The target in these notes is a PIN domain-containing protein from Halobacteriaceae, and the chain shown may be only one domain of it. PIN domains are best known as nucleases that use a cluster of acidic residues to hold metal ions. The binder is a nanobody of 114 residues. Every structure and every binding outcome described here was computed, a reasonable estimate from a model and not a laboratory measurement. Residues are numbered straight along each chain, not by an antibody scheme.

Target sequence: MVRAVVDANVLFADRSRRDAFHDRASESMDAVDQGDLPLVHVLSQNLMEALASIQKNTTWGRAVETFQYLEDSKNIELVHPTESDQADGQVIFIRERNLELADAVTAAYMNRVGIEYVYSFDDDFDRFDTITRLSTADNPYA

Starting nanobody: QVQLVESGGGLVQVGGSLRLSCVVSGSTFDKSLAGWYRQAPGKRREMVADIVSVGITDYAGSVKGRFTISRDNAKKTSYLQMNNVKPEDTGVYYCRLSYGRDYWGQGTQVTVSS

The two are predicted to dock like this:
């Protein structure tokens, strides 16, 4: 099963025309919509972060339609970290200077389920040997 | 494929009324954000109104109290009722549909004359 994670900053930038990464994020989300990328996992904390950022920087209505789309898409799976992912993420967080806890939990999730790839504009994931960050709409399994 | 077809634009006198319609073809209307934007010559396209799937609306301050957005999900149609129009309402009006991706109509001209 070919799978990848999408980070909150891709989801947000896609919906915010003025964001510096908007064009690249939209290419990735267009590719998701068209079924050209792996099955995309969106972790619940990243969903919450992305929707809060969309609501704050655009409108509540855009956050609502974005959520309903993500929930309905067959190319996207909304997922929850387990209690063990949270615990492993906390260990990573206290050992990795300036890494955000949400990113540490994302890394722990990816390690547990065996997902190598994350679509993200945040280079903090580059510190992990088990994770390959993609900042463009490339399908690493193509 | 999602297609958006605007109708109802034209010439309207200051203080008059006009109703714009946008018919959407495709399967995404009932969960979408439907909206109307406008662009005056030499200006950026700006939001006028939007309406979420459950009917809650939002308006630009310049049109609040004068314009009303509505939707008919069974007909896959959004409406913009423009009342008490002013010269600054002149422009090309675009319907917009958002459901994870953004879709735009071709635009319809509204011209407010005295």
């Amino acid at each position: 099963m070919v799978r990848a994670v999408v980070d909150a900053n891709v989801l947000f930038a896609d919906r915010s025309r003025r964001d510096a990464f908007h064009d690249r994020a939209s290419e990735s989300m267009d590719a998701v919509d068209q079924g050209d990328l792996p099955l995309v996992h969106v972790l619940s904390q990243n969903l919450m972060e992305a929707l809060a950022s969309i609501q704050k920087n655009t409108t509540w209505g855009r956050a609502v339609e974005t959520f309903q789309y993500l929930e309905d898409s067959k190319n996207i799976e909304l997922v929850h970290p387990t209690e063990s992912d949270q615990a492993d993420g906390q260990v990573i967080f206290i050992r990795e200077r300036n890494l955000e806890l949400a990113d540490a939990v994302t890394a722990a999730y990816m390690n547990r389920v065996g997902i190598e790839y994350v679509y993200s504009f945040d280079d903090d994931f580059d510190r992990f040997d088990t994770i390959t960050r993609l900042s463009t709409a490339d399908n690493p399994y193509a | 494929q999602v297609q958006l077809v605007e109708s109802g634009g034209g010439l309207v006198q200051v203080g008059g009324s006009l109703r714009l319609s946008c018919v959407v073809s495709g399967s995404t209307f009932d969960k979408s954000l439907a909206g109307w934007y406008r662009q005056a010559p030499g200006k950026r396209r700006e939001m006028v109104a939007d309406i979420v799937s459950v009917g809650i609306t939002d308006y630009a301050g310049s049109v609040k109290g004068r314009f009303t957005i509505s939707r008919d999900n069974a007909k896959k149609t959004s409406y913009l009722q423009m009342n008490n129009v002013k010269p600054e309402d002149t422009g090309v009006y675009y319907c917009r549909l958002s459901y994870g991706r953004d879709y735009w109509g071709q635009g319809t001209q509204v011209t407010v004359s005295s």

The site on the target was mostly helical, with a short loop stretch at R17 and R18 and another at T59. It was rich in charge. Acidic residues D14, D30, D33, E65 and D72 sat among basic R15, R17, R18 and R62, while W60 and G61 offered a flatter, less polar patch. In the starting model, the binder's third loop (CDR3) reached into the charged part: R101 formed salt bridges with the target's D14 and D30, and D102 with R15 and R62. The first two loops covered the edge, with L33 against G61, R62 and E65, and I56 against W60. This starting nanobody was the first template, and each design below was compared with the best one so far.

The first design changed G to S at position 100, in CDR3. The glycine had no side chain to offer, but its backbone hydrogen-bonded to the target's R15 and E65. The binding call for this change was a large predicted loss, and the template stayed as it was. The model no longer settled on a dependable docked arrangement, so no new contacts could be read. Perhaps even a small side chain was too much in so close a spot.

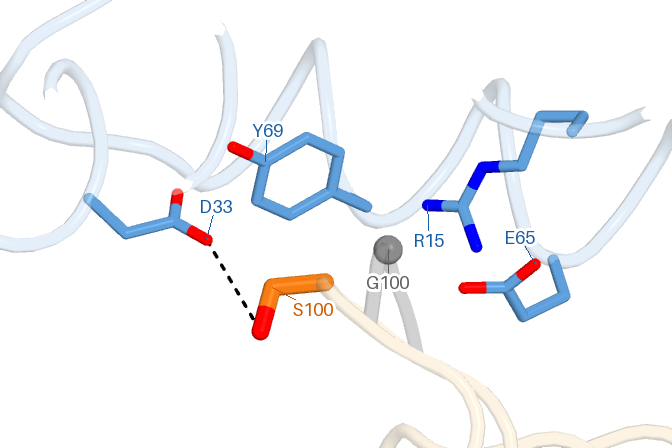
G to S at position 100, with the old side chain in gray, the new one in orange and the target's R15, D33, E65 and Y69 in blue. The close-ups each come from a single predicted structure, whose polar contacts are dashed; some don't hold up in repeat predictions, and the text doesn't count them.

The next design carried three changes: K to P at position 31, S to D at position 53 and R to W at position 101. K31 had paired with the target's D72, S53 had only grazed Q68, and R101 had bridged D14 and D30 while lying against M29 and D33. Our calculations indicated that the trio strongly disfavored complex formation with the target, and the template was kept. Again no reliable pose emerged. Two positive charges facing acidic residues had gone, which may have contributed, but the three changes cannot be separated.

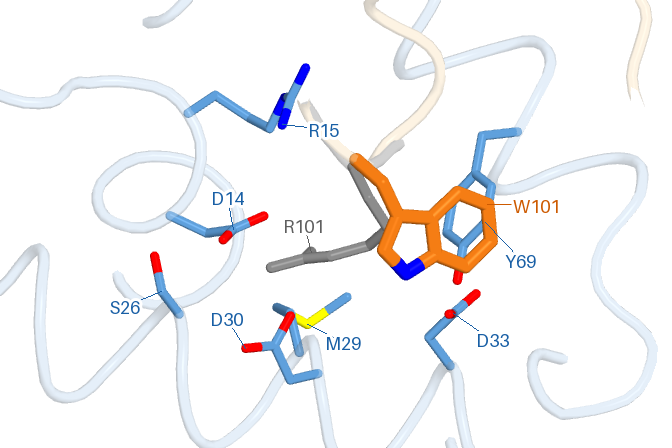
R to W at position 101, laid onto the earlier design's pose, with the target's D14, R15, S26, M29, D30, D33 and Y69.

The third design changed D to S at position 30 in CDR1, a residue with no steady contact to the target. Compared with the template, it was predicted to give roughly equivalent binding, and the template did not change. The serine made no steady contact either, which fits a position outside the working interface.

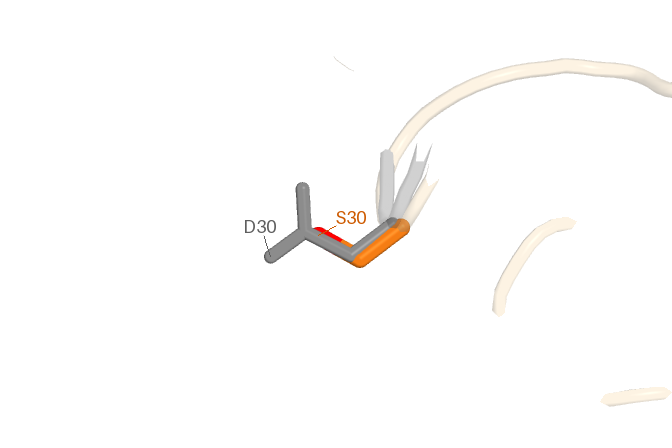
D to S at position 30, where no target residue is close enough to be drawn.

Then came L to W at position 33, also in CDR1. The leucine had rested against the target's G61, R62 and E65. Benchmarked against the template, the variant ranked far lower for predicted binding and was set aside. The model gave no trustworthy pose. Tryptophan is much bulkier than leucine, and the space beside G61 may not have held it.

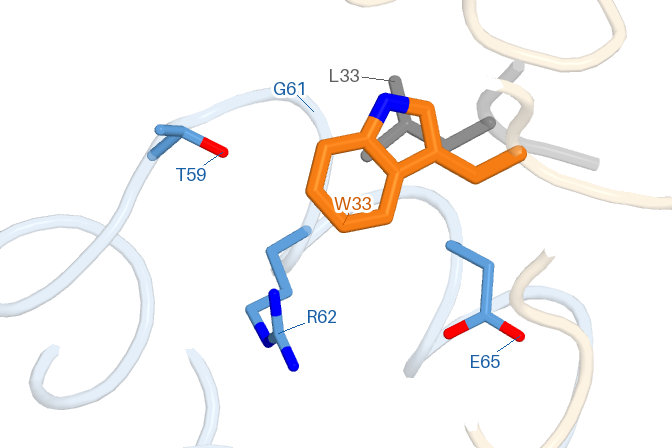
L to W at position 33, with the target's T59, G61, R62 and E65.

The same leucine was next changed from L to P. The binding call was once more a large predicted loss, so L33 remained in the template. No dependable pose came back here either. Proline is smaller than leucine and stiffens the backbone, so either the lost contact or a disturbed loop could be to blame.

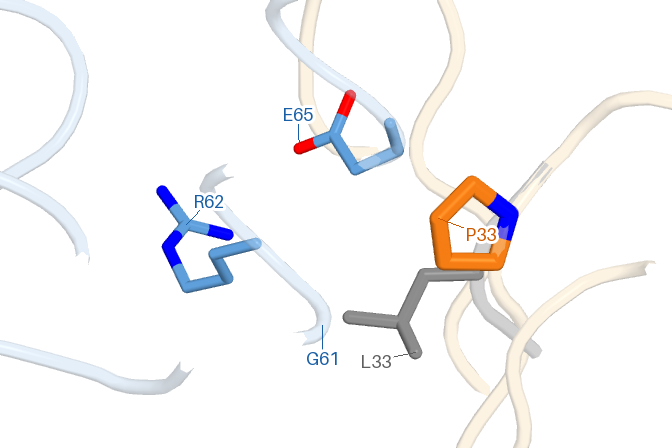
L to P at position 33, laid onto the earlier design's pose, with the target's G61, R62 and E65.

Attention returned to position 100, this time with G to E. The glycine's backbone bonds to the target's R15 and E65 were again at stake. Our calculations indicated that the change strongly disfavored complex formation with the target, and the glycine was kept. The docked arrangement was lost to confident prediction. Glutamate brought both bulk and a negative charge close to the target's own E65 and D33, a plausible source of trouble.

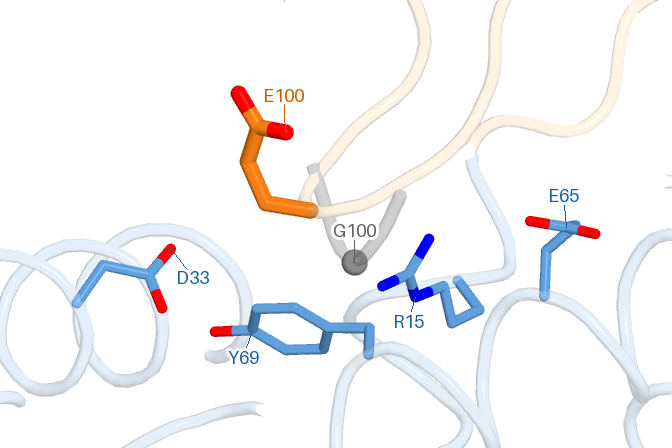
G to E at position 100, with the target's R15, D33, E65 and Y69.

The following design changed S to L at position 32, next to L33 in the sequence but without a steady target contact of its own. Compared with the template, it was predicted to bind far more loosely, and it was not carried forward. Leucine touched nothing on the target. Elsewhere, the binder's D50 gained a hydrogen bond to T59, while K31 no longer lay against D72. Those shifts do not account for so large a drop.

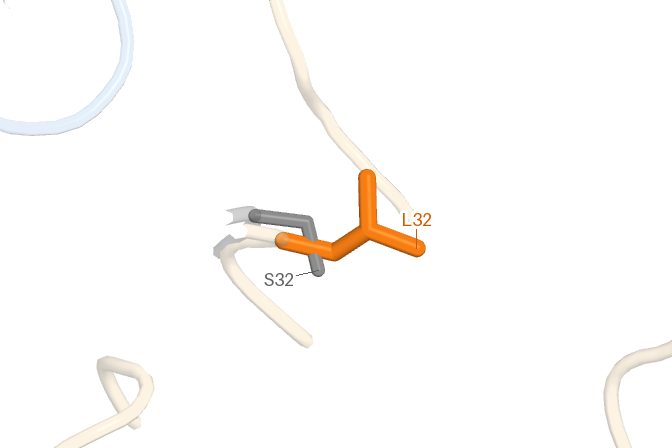
S to L at position 32, where no target residue is close enough to be drawn.

D to L at position 50, in CDR2, came next. This aspartate had only brushed the target's T59. The variant ranked lower than the template for predicted binding, a plain loss and not a drastic one, and the template stood. Leucine had no steady contact, and nearby V52 lost its packing on G61. A greasy side chain probably suited the polar threonine less well than an acid did.

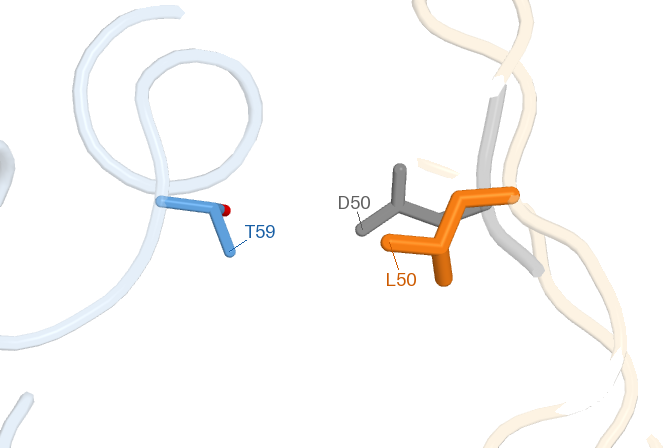
D to L at position 50, with the target's T59.

Another triple followed: I to W at position 56, S to G at position 98 and Y to R at position 99. I56 had lain on the target's W60. S98 had hydrogen-bonded to R62 and packed on E65. Y99 had covered Q68, Y69 and D72, with a hydrogen bond to D72 and a backbone one to E65. The binding call for the trio was a large predicted loss, and none of it was kept. W56 still lay on W60 and R99 gained a salt bridge with D72, but the tyrosine's broad packing was gone, G98 made only slight contact, and R101 lost its bridge to D14. The lost CDR3 contacts may explain the fall, though no single change can be blamed.

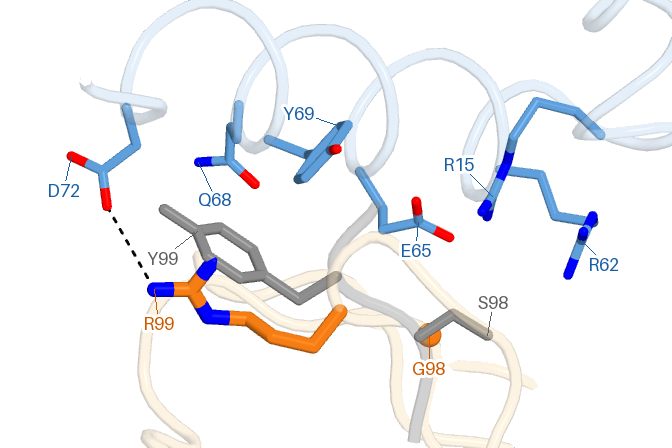
Y to R at position 99 and S to G at position 98, with the target's R15, R62, E65, Q68, Y69 and D72.

A third triple changed T to N at position 28, V to T at position 52 and V to L at position 54. Only V52 had touched the target, packing on W60 and G61. Our calculations indicated that the trio favored complex formation with the target, a plain gain, and all three changes entered the template. T52 kept W60 but let go of G61, while D50 now hydrogen-bonded to T59 and R96 packed on R62. The firmer hold on T59 may have helped, but which change brought it about is unknown.

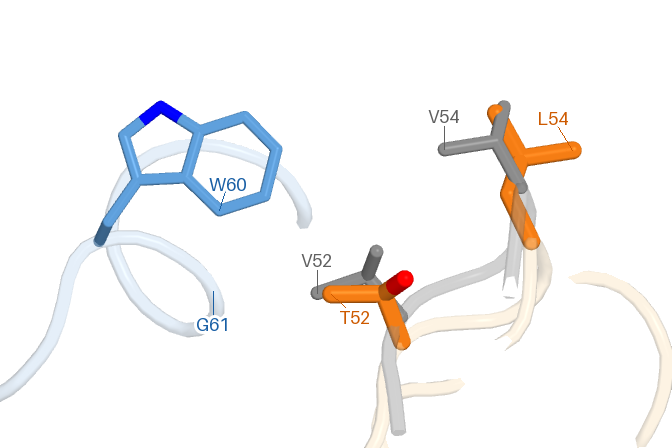
V to T at position 52 and V to L at position 54, with the target's W60 and G61.

On that new template, I was changed to F at position 56. The isoleucine had packed on the target's W60. Compared with the template, the design was predicted to bind more tightly, by a plain margin, and F56 was carried forward. It held the same place on W60, and the binder's D58 now packed on T59. An aromatic ring against another aromatic ring is a likely reason.

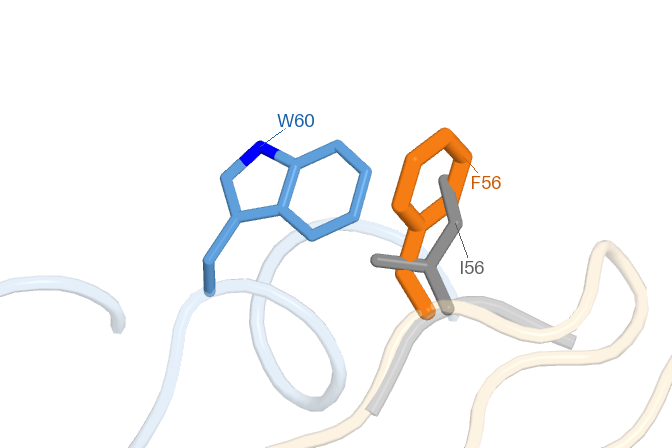
I to F at position 56, with the target's W60.

Next, R was changed to G at position 101. Besides its bridges to the target's D14 and D30, this arginine hydrogen-bonded to the backbone of S26 and packed on M29, D30 and D33. The variant ranked far lower for predicted binding, and R101 stayed. Glycine made no steady contact, and Y99 also lost its hold on Q68. Here the change stood alone, so the loss can be tied to removing the arginine, whose positive charge and length suited this acidic pocket.

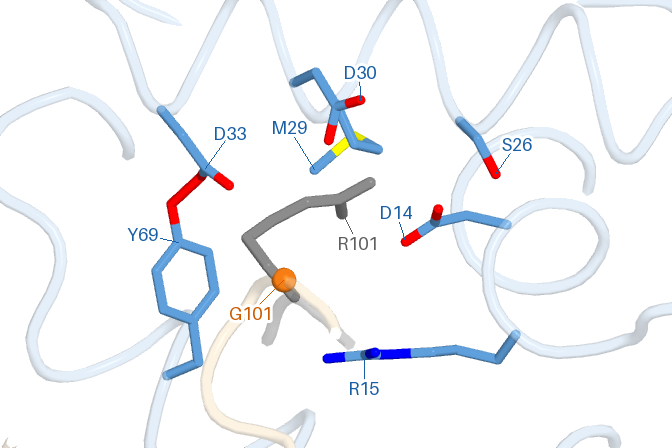
R to G at position 101, with the target's D14, R15, S26, M29, D30, D33 and Y69.

The neighboring residue was then changed from D to E at position 102. The aspartate had bridged the target's R15 and R62. The binding call was a large predicted loss, and the aspartate was retained. The glutamate paired with R17 instead, and S98 exchanged its bond to R62 for one to E65. The charge was the same but the side chain longer, so reach seems to have mattered as much as sign.

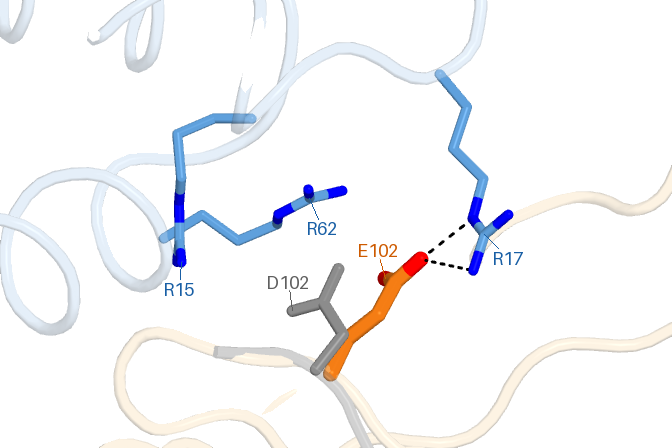
D to E at position 102, with the target's R15, R17 and R62.

Position 33 was revisited with L to V, a milder change in a residue packed on the target's G61, R62 and E65. Our calculations indicated that it strongly disfavored complex formation with the target, and the leucine was kept. Valine still met G61 and E65 but not R62, and both D50 and D58 came away from T59. Being shorter, valine probably filled the space less well.

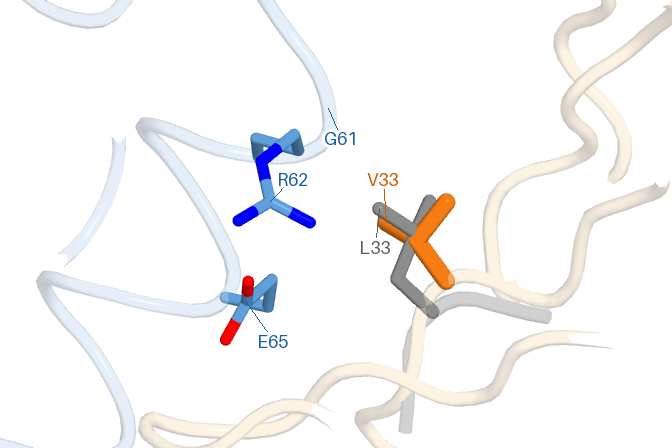
L to V at position 33, with the target's G61, R62 and E65.

The next design changed D to L at position 58 in CDR2, where the aspartate packed on the target's T59. Compared with the template, it was predicted to bind more loosely, a plain loss, and D58 stayed. Leucine also packed on T59, but D50 lost its hydrogen bond and packing there. Swapping an acid for a greasy side chain may have spoiled a polar corner.

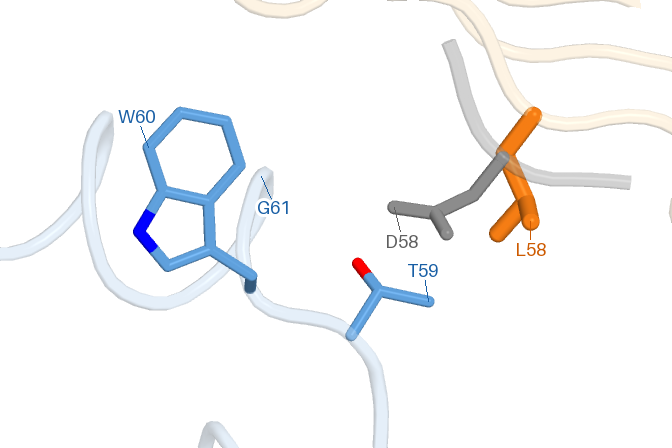
D to L at position 58, with the target's T59, W60 and G61.

G to E at position 100 was then tried again, now on the improved template, where the glycine's backbone still bonded to the target's R15 and E65. The variant ranked far lower for predicted binding, and the glycine remained. This time a pose could be read: the backbone bond to R15 survived, the one to E65 did not, and the new side chain pressed on D33 and Y69. R101 also gave up D14 for D33. Placing a negative charge beside D33 was probably unfavorable.

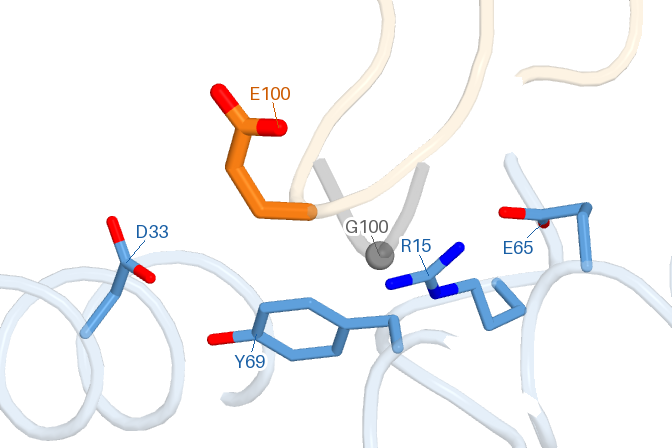
G to E at position 100 on the later template, with the target's R15, D33, E65 and Y69.

The last design changed R to L at position 96, in CDR3. The arginine had sat close to the target's R62, positive beside positive. The binding call was a plain predicted gain, and L96 joined the template. Leucine made only slight contact with R62, while S98 dropped its bond to R62 and formed new ones to R15 and E65. Relief from the repulsion between like charges is the simplest explanation.

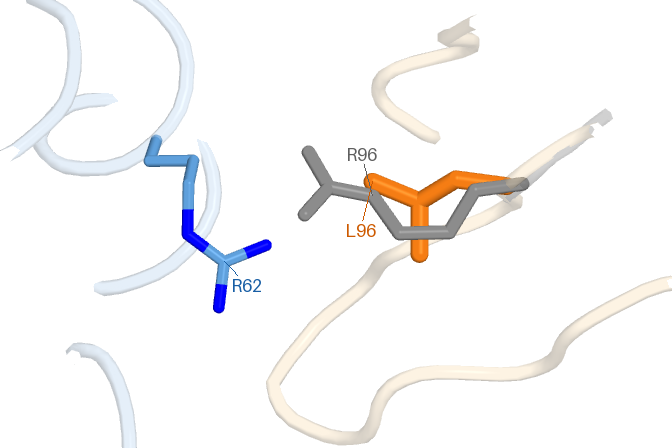
R to L at position 96, with the target's R62.

That made this last design the best overall, with a confidently modelled interface and predicted binding far better than the start. It carried five changes: T to N at 28, V to T at 52, V to L at 54, I to F at 56 and R to L at 96.

Final nanobody: QVQLVESGGGLVQVGGSLRLSCVVSGSNFDKSLAGWYRQAPGKRREMVADITSLGFTDYAGSVKGRFTISRDNAKKTSYLQMNNVKPEDTGVYYCLLSYGRDYWGQGTQVTVSS

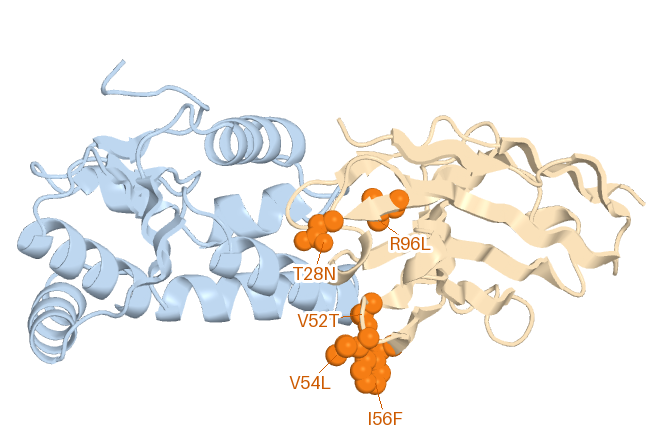
The whole final complex, with the target in pale blue, the binder in pale orange, and the side chains that differ from the start as orange spheres.

What, then, do the predictions say this target wants from a binder? Above all, a CDR3 that matches its charges. Position 101 favored a long, positive side chain for D14 and D30; glycine alone there cost a great deal. Position 102 favored a short acid between R15 and R62, and the longer glutamate did not substitute. Position 100 favored glycine, since serine and glutamate both failed badly. At position 96, next to R62, a neutral leucine was preferred to a positive charge.

In the first two loops, position 33 called for leucine itself: tryptophan, proline and valine all fell far short. Position 56 favored an aromatic phenylalanine on W60; tryptophan was seen only within a losing trio, so it remains unjudged. Aspartates at 50 and 58 were better than leucines near T59. Position 32 did not tolerate leucine, for reasons the contacts leave open, and position 30 seemed indifferent to serine. The changes at 28, 52 and 54 helped as a set, with no way to share out the credit. K31, S98 and Y99 made useful-looking contacts in the final model, but they were altered only alongside other residues, so their separate worth is untested.

The predictions therefore favor keeping the charge pairs and the close fit around G100 and L33, and placing an aromatic ring on W60. They advise against bulk at position 100, greasy side chains near T59, and positive charge crowded against R62.